# A nanobody against an Xre type transcriptional regulator

This site on the Xre type transcriptional regulator of the Rhizobium/Agrobacterium group posed a mixed chemical problem. Its leucines, isoleucines and alanines lay among glutamate, arginine and lysine, so a binder had to cover nonpolar surface without stranding charged groups. Every structure and every effect on binding described here came from a predictive model's assessment of the interface, not from measurement.

Target sequence: MSRVKDDPSGNAVDVSTLKALSFQERLAIGLRRLKAERGLSNKDLAEQLGVSEAYMSQVTRAMRDVKLSTLDKMQREWNVIIEDLLRVTEDDLSRIEALKAHRGKKKAPETTS

Starting nanobody (VHH): QVKLQESGGGLVQPGESLTLSCAVSVRLFSIIIMGWYRQAPGKQREMVASIFSNGYANYLDSVKGRFTVSRDNTKNTVKLQMNSLKPEDTAIYYCNALIFTDDGLESYWGQGTQVTVSS

The two are predicted to dock like this:
């Protein structure tokens, strides 16, 4: 039931944040979305890609510098457009900004400690 | 467990310098953003400086040119060099790290270190 926006607006704050995110980090953000959208685990993605779960976990935690050829495999084996996988969405940026700024009102200490 | 420990706070005169340091105890996780926030009495916490894993840094306008943030990814430490300190810089300074876990991006905070600049 979710609606996909077709016309993303430019965002000056978004541009600064995007420039500061490495491609490993952008990939990790995109993988979280992919896993949620498809209900897949690191194990599932690793099996589809032909890599170990440990490798996949390192990628999802932005701890692995993947080769360009690995991106080709991801696009093929996961049936994704790699540019879409690497694209940081406005929802992703909002989440990052909330974590950076503690923008929301702080209620219980659980979320800050 | 992820633990952040600040050091380097203290009482100084206007125009003096301090260096804050924060060590992040983390293994097996990537730290995407490290930063320094401050909170003066009766005010909201504000970002002072942040630094991404690739070294790109951002600063609060009022501290630009006076403060420098740096990061050592081998030691998972972040430092804030504070020069030309002013009374309005008086606050509790908190270290912050945004860390990728298998469950997503999570934010961790230190307990804070007091910086007091005499008026």
């Amino acid at each position: 039931m979710s609606r996909v926006k077709d016309d993303p607006s430019g965002n000056a704050v978004d541009v600064s944040t995007l420039k500061a995110l490495s491609f490993q980090e952008r990939l990790a953000i995109g993988l979280r979305r992919l896993k949620a959208e498809r209900g897949l685990s690191n194990k599932d993605l690793a099996e589809q890609l032909g890599v170990s779960e440990a490798y996949m976990s390192q990628v999802t935690r932005a701890m692995r510098d993947v080769k360009l050829s690995t991106l080709d495999k991801m696009q093929r084996e996961w049936n994704v457009i790699i540019e879409d996988l690497l694209r940081v969405t406005e929802d992703d940026l909002s989440r990052i900004e909330a974590l950076k700024a503690h923008r929301g009102k702080k209620k219980a200490p659980e979320t800050t400690s | 467990q992820v633990k952040l420990q600040e050091s380097g706070g203290g009482l100084v005169q206007p125009g003096e310098s301090l260096t804050l340091s924060c060590a992040v105890s983390v293994r097996l996780f990537s730290i995407i953003i490290m930063g320094w926030y401050r909170q003066a009495p009766g005010k909201q916490r504000e970002m002072v400086a942040s630094i991404f894993s690739n070294g790109y840094a951002n600063y609060l306008d009022s501290v630009k040119g006076r403060f420098t943030v740096s990061r050592d990814n081998t030691k998972n430490t972040v430092k804030l060099q504070m020069n030309s300190l002013k009374p309005e810089d008086t606050a509790i300074y908190y270290c912050n790290a945004l860390i990728f876990t298998d469950d997503g991006l999570e934010s961790y905070w230190g307990q804070g270190t007091q910086v007091t600049v005499s008026s």

Residues were numbered sequentially along each chain, without an antibody scheme. In the starting model, the binder's CDR1 lay against target Leu21, Glu25, Arg61 and Ala62, and CDR2 met Ala20, Leu21 and Glu25. CDR3 reached from target Asn42 and Ser57 across to Leu99 and Lys100. Each variant was made from, and compared with, the best design up to that point, called the working design.

## CDR1 and the surface around target Arg61

The CDR1 mutation p.Leu28Gly left the ranking about level and was not kept. Gly28 made the same backbone hydrogen bond to target Arg61 as leucine, a bond that needs no side chain. The binder shifted and its framework Trp109 lost contact with target His102, at no evident net cost.

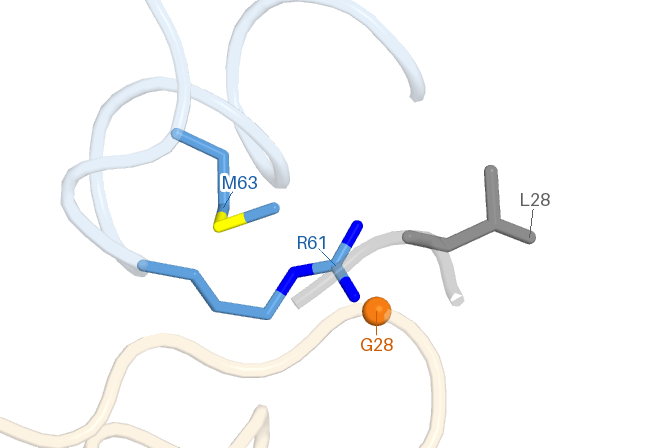
The p.Leu28Gly site with target Arg61 and Met63, with the old side chain in gray, the new residue in orange and the target's residues in blue. These views use one predicted model apiece and draw its polar contacts as dashes; only those that persist from model to model count as bonds in the text.

With p.Ile31Leu, also in CDR1, the modelled interface improved, and this became the working design. Neither residue touched the target steadily, and binder Trp109 lost its hydrogen bond to target His102, so the contacts did not explain the gain. Moving the side chain's branch away from the backbone may have helped the loop settle.

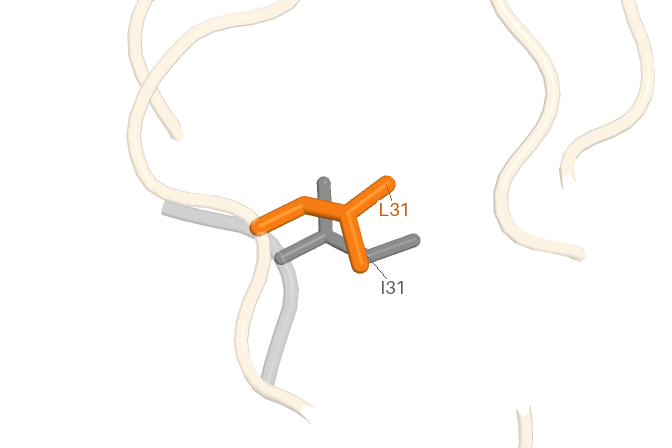
The p.Ile31Leu site, with no target residue near enough to draw.

The variant p.Phe29Tyr performed about as well in silico as the working design, which stayed unchanged. Phenylalanine had rested against target Arg61, whereas tyrosine only grazed Arg61 and Met63. Adding a hydroxyl to this CDR1 ring brought no new hydrogen bond to the target.

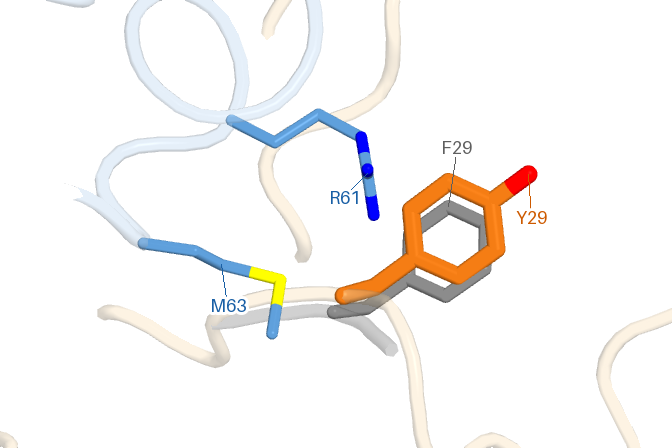
The p.Phe29Tyr mutation beside target Arg61 and Met63.

## Interface serines of the three loops

Combining p.Ser53Arg in CDR2 with p.Ser107Asn in CDR3 made predicted affinity fall sharply. Ser53 had hydrogen bonded to target Glu25, which arginine hardly reached despite its complementary charge. Asn107 kept serine's contact with target Leu99, adding a hydrogen bond to its backbone and contact with Lys100. The lost Glu25 bond was a plausible cause, but neither mutation was tested alone.

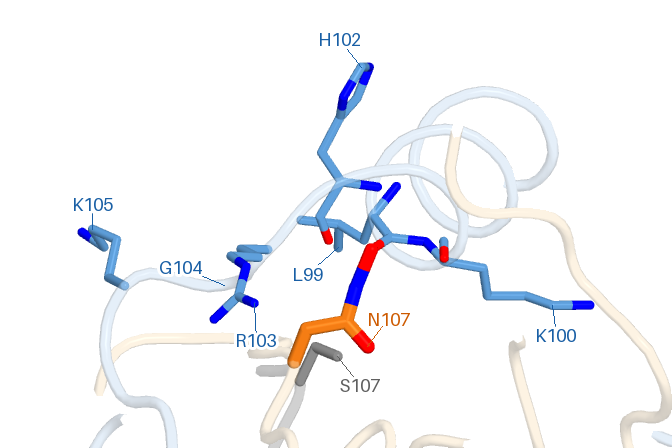
The p.Ser107Asn mutation with target Leu99, Lys100 and His102 through Lys105.

In CDR1, p.Ser30Gly was computed to be unfavorable. Serine had sat against target Ala62, while glycine only skimmed Arg61. Binder Leu28 also lost its backbone hydrogen bond to Arg61, and Phe29 traded that partner for target Met63. In this sequence, the extra backbone freedom seemed to loosen the loop's hold on Arg61.

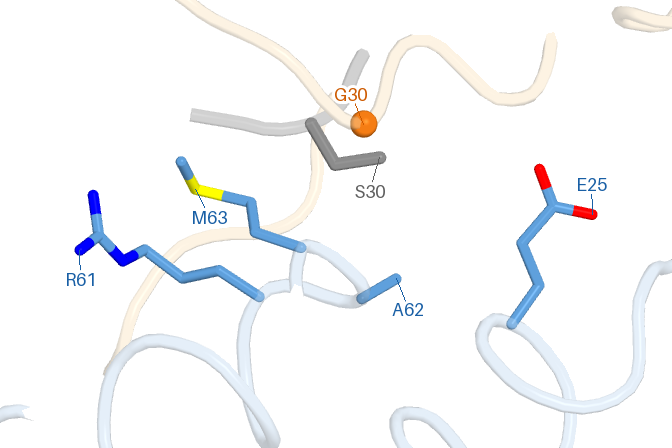
The p.Ser30Gly site among target Glu25, Arg61, Ala62 and Met63.

## The CDR3 tip and its polar partners

Introducing p.Gly104Pro into CDR3 made the variant rank far lower. Glycine had made only glancing contact with target Arg32, yet with proline the binder could not be placed reliably. Proline restricts the backbone and lacks an amide hydrogen, so it probably disrupted a turn that glycine allowed.

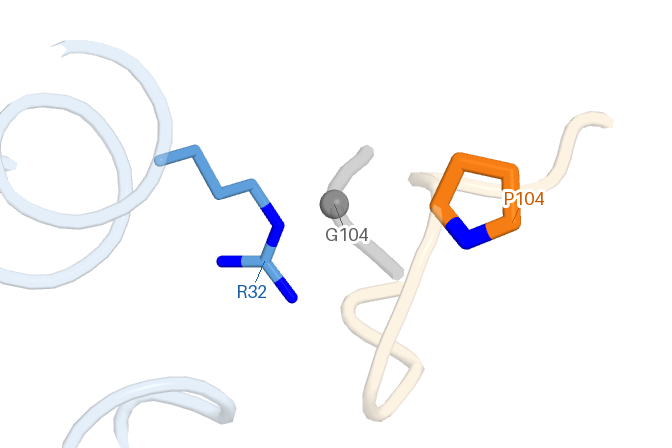
The p.Gly104Pro mutation near target Arg32.

The mutation p.Asp102Glu underperformed in silico. Glutamate retained aspartate's hydrogen bonds to target Asn42 and Ser57, along with its packing and salt bridge against Arg61, but the backbone hydrogen bond to Lys35 disappeared. Fitting a longer acid among the same partners may have displaced the CDR3 backbone.

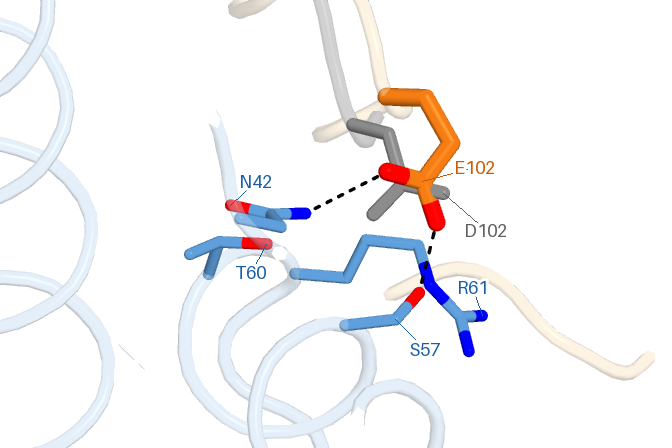
The p.Asp102Glu mutation with target Asn42, Ser57, Thr60 and Arg61.

At the adjacent position, p.Thr101Asn caused the modelled interface to deteriorate. Both residues merely brushed target Thr60 and Arg61, but binder Asp102 lost its hydrogen bond to target Asn42. Threonine may therefore have mattered by shaping the loop around its neighbor.

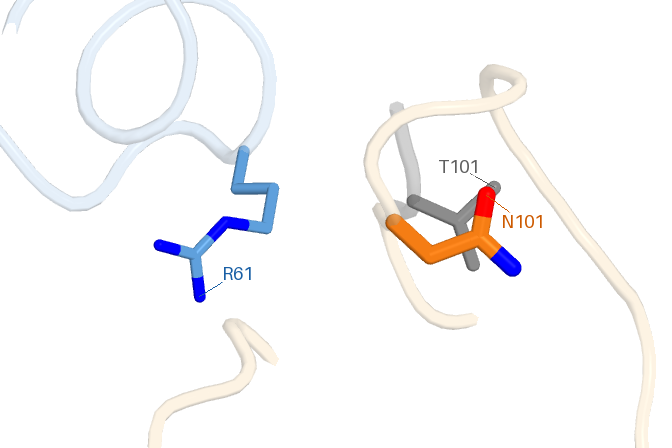
The p.Thr101Asn mutation next to target Arg61.

Pairing p.Leu28Ile in CDR1 with p.Asp102Glu in CDR3 was computed to be strongly unfavorable. The original residues had both engaged target Arg61, and the variant gave no dependable binding geometry. Since p.Asp102Glu alone had cost less, isoleucine apparently added to the damage, although its effect without the glutamate remained unknown.

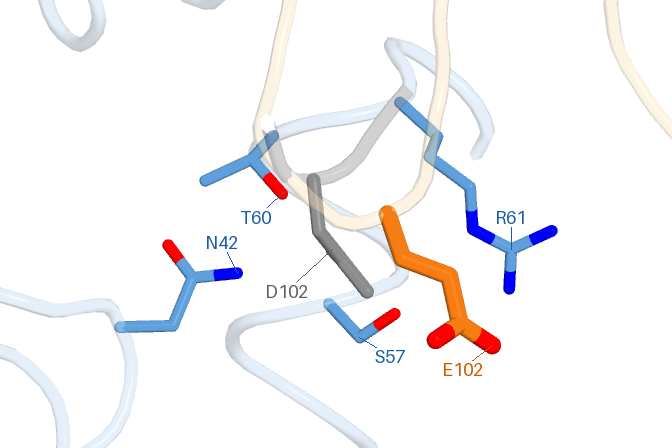
The p.Asp102Glu member of the pair, with target Asn42, Ser57, Thr60 and Arg61.

## CDR1 and CDR3 along the target helices

With p.Ile32Leu in CDR1, predicted affinity rose substantially, and the mutation was carried forward. In the preceding working design, isoleucine had contacted only target Leu21, whereas leucine reached Leu21, Glu25 and Ile96. The two side chains are equal in size, which pointed to shape: branching farther from the backbone appeared to let leucine span more of the helical surface.

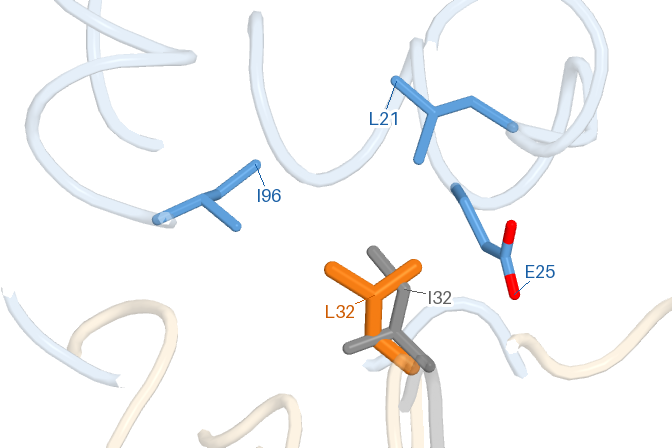
The p.Ile32Leu mutation among target Leu21, Glu25 and Ile96.

The CDR3 variant p.Thr101Ser ranked lower. Serine made the same faint contacts with target Thr60 and Arg61 as threonine, leaving the decline unexplained by contacts. Both serine and asparagine lack threonine's beta branch, which suggested that the branch helped organize the loop.

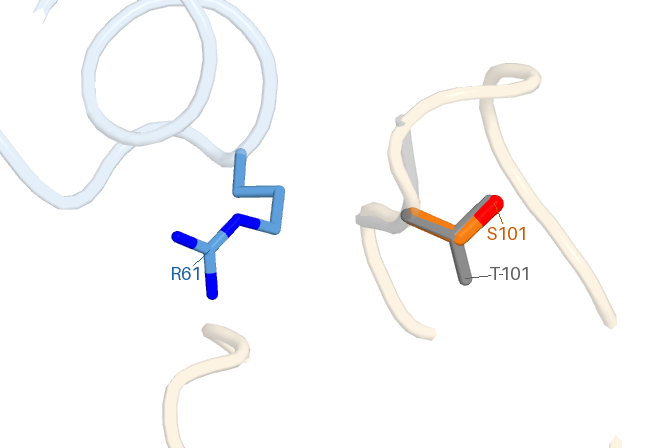
The p.Thr101Ser mutation beside target Arg61.

Together, the CDR3 mutations p.Leu98Glu and p.Asp103Glu underperformed badly in silico. Leu98 had lain against target Leu99 and Lys100, while Asp103 had no consistent partner, and the new complex could not be modelled with confidence. Putting a carboxylate into a nonpolar contact could be costly even near a lysine, but the mutations' effects were not separated.

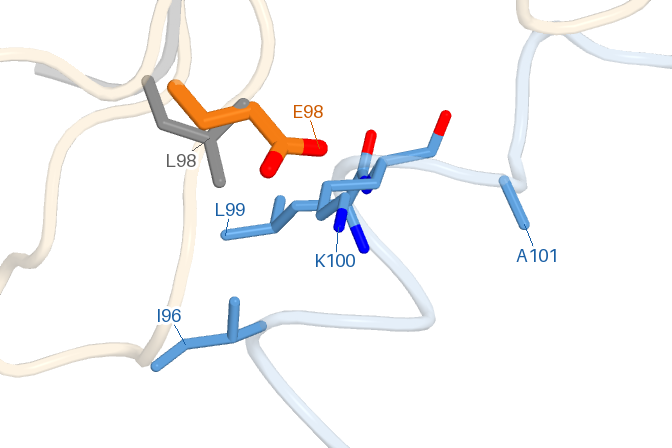
The p.Leu98Glu mutation, overlaid on the earlier design's pose, with target Ile96, Leu99, Lys100 and Ala101.

## Polar positions in CDR2 and CDR3

Predicted affinity fell with p.Asn54Trp in CDR2. Asparagine had fitted against target Ala20, and tryptophan met Ser22 instead. A small polar residue probably offered the large indole too little nonpolar surface to make up for the contact it gave up.

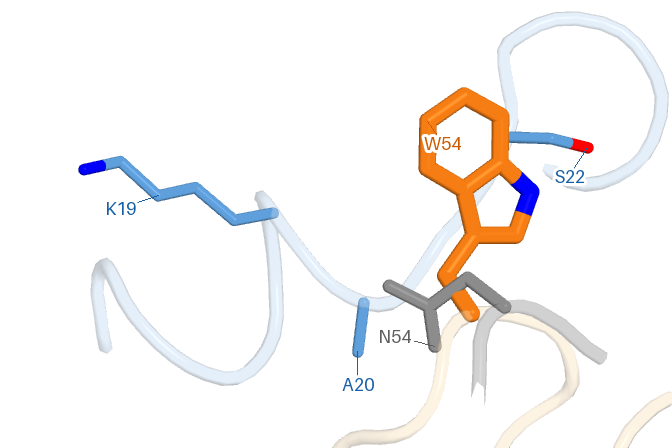
The p.Asn54Trp mutation with target Lys19, Ala20 and Ser22.

The CDR3 mutation p.Glu106Gln was computed to be roughly neutral and was not adopted. Glutamate had only just reached target Leu99, and glutamine made no lasting contact. The negative charge here seemed to contribute little.

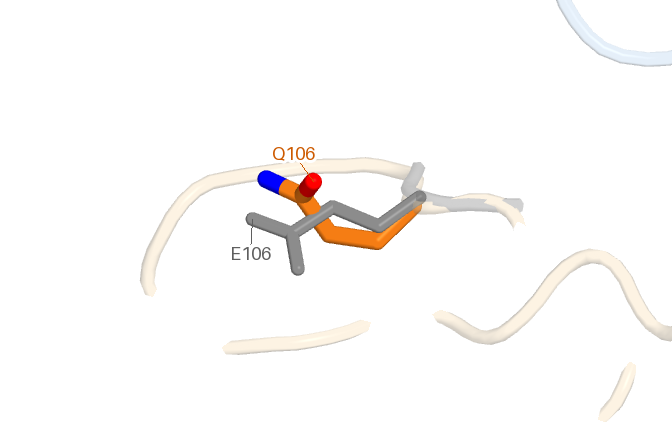
The p.Glu106Gln site, with no target residue within drawing distance.

With p.Ser50Lys in CDR2, the modelled interface deteriorated severely. Serine had lightly touched target Lys100, whereas lysine found no steady partner and the binder moved. Binder Ser30 lost contact with target Ala62, Leu98 parted from target Lys100, and Asp102 lost its hydrogen bond to target Asn42. Added bulk or like-charge repulsion near Lys100 may have driven the shift.

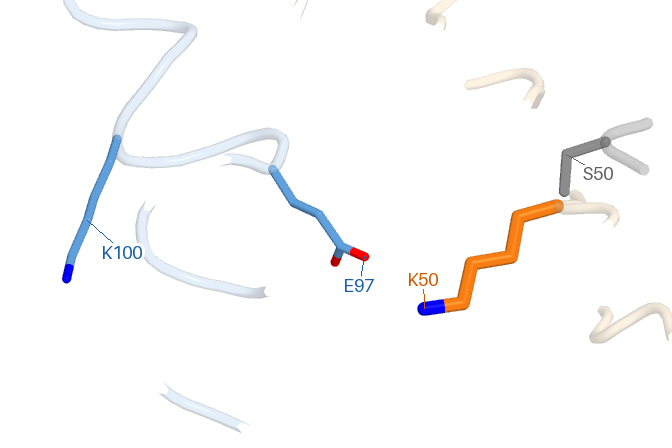
The p.Ser50Lys mutation near target Glu97 and Lys100.

In CDR3, p.Asp102Thr ranked far below the working design. Aspartate had hydrogen bonded to target Asn42 and Ser57, bonded to Lys35 through backbone, and leaned on Arg61. Threonine kept only marginal contact with these residues and Thr60, and the binder's position changed. Together with the glutamate result, this suggested that the polar cluster favored both aspartate's charge and its length.

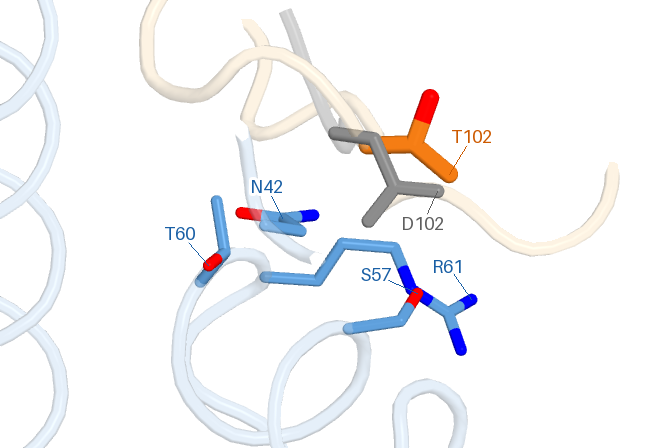
The p.Asp102Thr mutation facing target Asn42, Ser57, Thr60 and Arg61.

## CDR1 beside target Arg61 to Met63

The combination of p.Leu28Gly and p.Ser30Gly outperformed the working design in silico and replaced it. Position 28 gave up its backbone hydrogen bond to target Arg61 and only grazed Arg61 and Met63. Position 30 exchanged its contact with target Ala62 for a hydrogen bond between its own backbone and that of Arg61.

Singly, p.Leu28Gly had been neutral and p.Ser30Gly unfavorable. Two glycines may have permitted a loop conformation that one could not, but the single mutations had been tested before p.Ile32Leu was present, so the changed background could also have mattered.

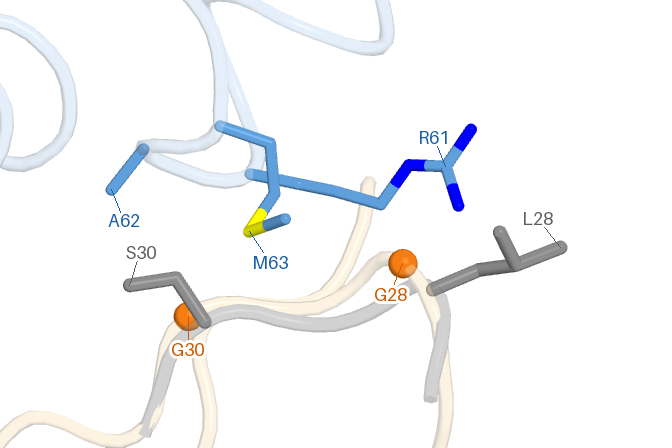
The p.Leu28Gly and p.Ser30Gly sites with target Arg61, Ala62 and Met63.

The mutation p.Gly30Arg lowered predicted affinity. Arginine contacted target Glu25 and Ala62, forming a salt bridge to the former and a hydrogen bond to the latter's backbone. Binder Arg45 also engaged target His102, and Asp102 gained packing against target Arg61. However, glycine's backbone bond to Arg61 vanished, and binder Leu32 lost contact with target Ile96. Those losses, perhaps with the cost of ordering a long charged side chain, apparently outweighed the gains.

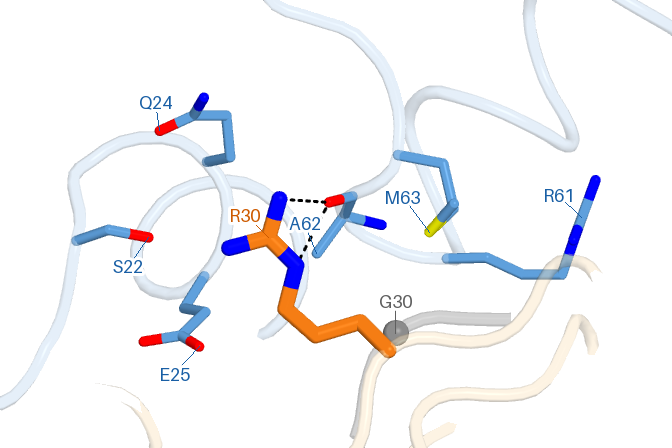
The p.Gly30Arg mutation with target Ser22, Gln24, Glu25 and Arg61 through Met63.

## The CDR3 base beside target Leu99

With p.Ser107Thr, predicted affinity was essentially unchanged, and serine was retained. Threonine touched target Leu99 more lightly than serine had, and the binder shifted. The extra methyl group seemed to be tolerated without adding anything useful.

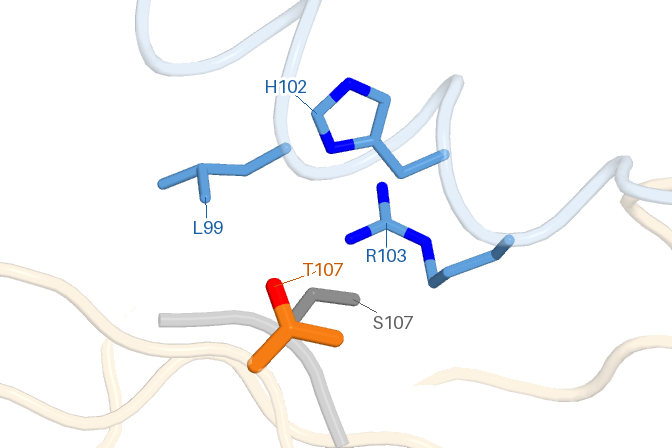
The p.Ser107Thr mutation near target Leu99, His102 and Arg103.

## The interface as a whole

The best design carried p.Leu28Gly, p.Ser30Gly, p.Ile31Leu and p.Ile32Leu, all in CDR1. It ranked far higher than the starting nanobody, and its interface was predicted with confidence.

Final sequence: QVKLQESGGGLVQPGESLTLSCAVSVRGFGLLIMGWYRQAPGKQREMVASIFSNGYANYLDSVKGRFTVSRDNTKNTVKLQMNSLKPEDTAIYYCNALIFTDDGLESYWGQGTQVTVSS

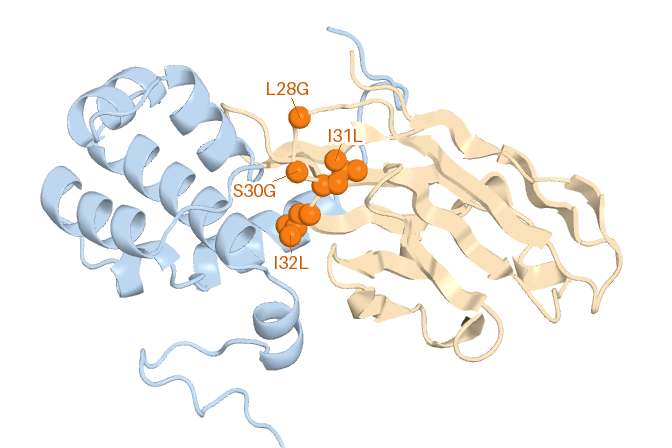
The final complex, with the target in pale blue, the binder in pale orange and the side chains that differ from the start as orange spheres.

The predictions favored well-fitted nonpolar side chains over the target's helices. Binder Leu32 met target Glu25 and Ile96, and leucine was also preferred to isoleucine at position 31, away from steady contact. Binder Phe100 covered target Glu25, Ala28, Ile29, Arg61 and Ala62, while Phe52 and Tyr56 covered the area around target Ala20. Binder Ile33, Tyr37, Leu98 and Leu105 lined target Leu99 and Lys100, with Trp109 against target His102, Arg103 and Pro109. Support for these other positions came mainly from the modelled structure, since only Leu98 was mutated, and never alone.

At polar sites, the predictions favored short side chains and backbone contacts: binder Asp102 for target Lys35, Asn42, Ser57 and Arg61, probably Ser53 for target Glu25, and Gly30, in the company of Gly28 and Leu32, for the backbone of target Arg61. They also favored keeping binder Thr101 and Gly104, presumably for loop shape, and were indifferent to the conservative single mutations at positions 29, 106 and 107.

They disfavored long basic residues at binder positions 30 and 50, and possibly 53, as well as tryptophan at 54, proline at 104, glutamate or threonine at 102 and, less certainly, isoleucine at 28 or an acid at 98. Even on this charged surface, the computed gains came from adjusting side-chain shape and backbone freedom, and none came from adding charge.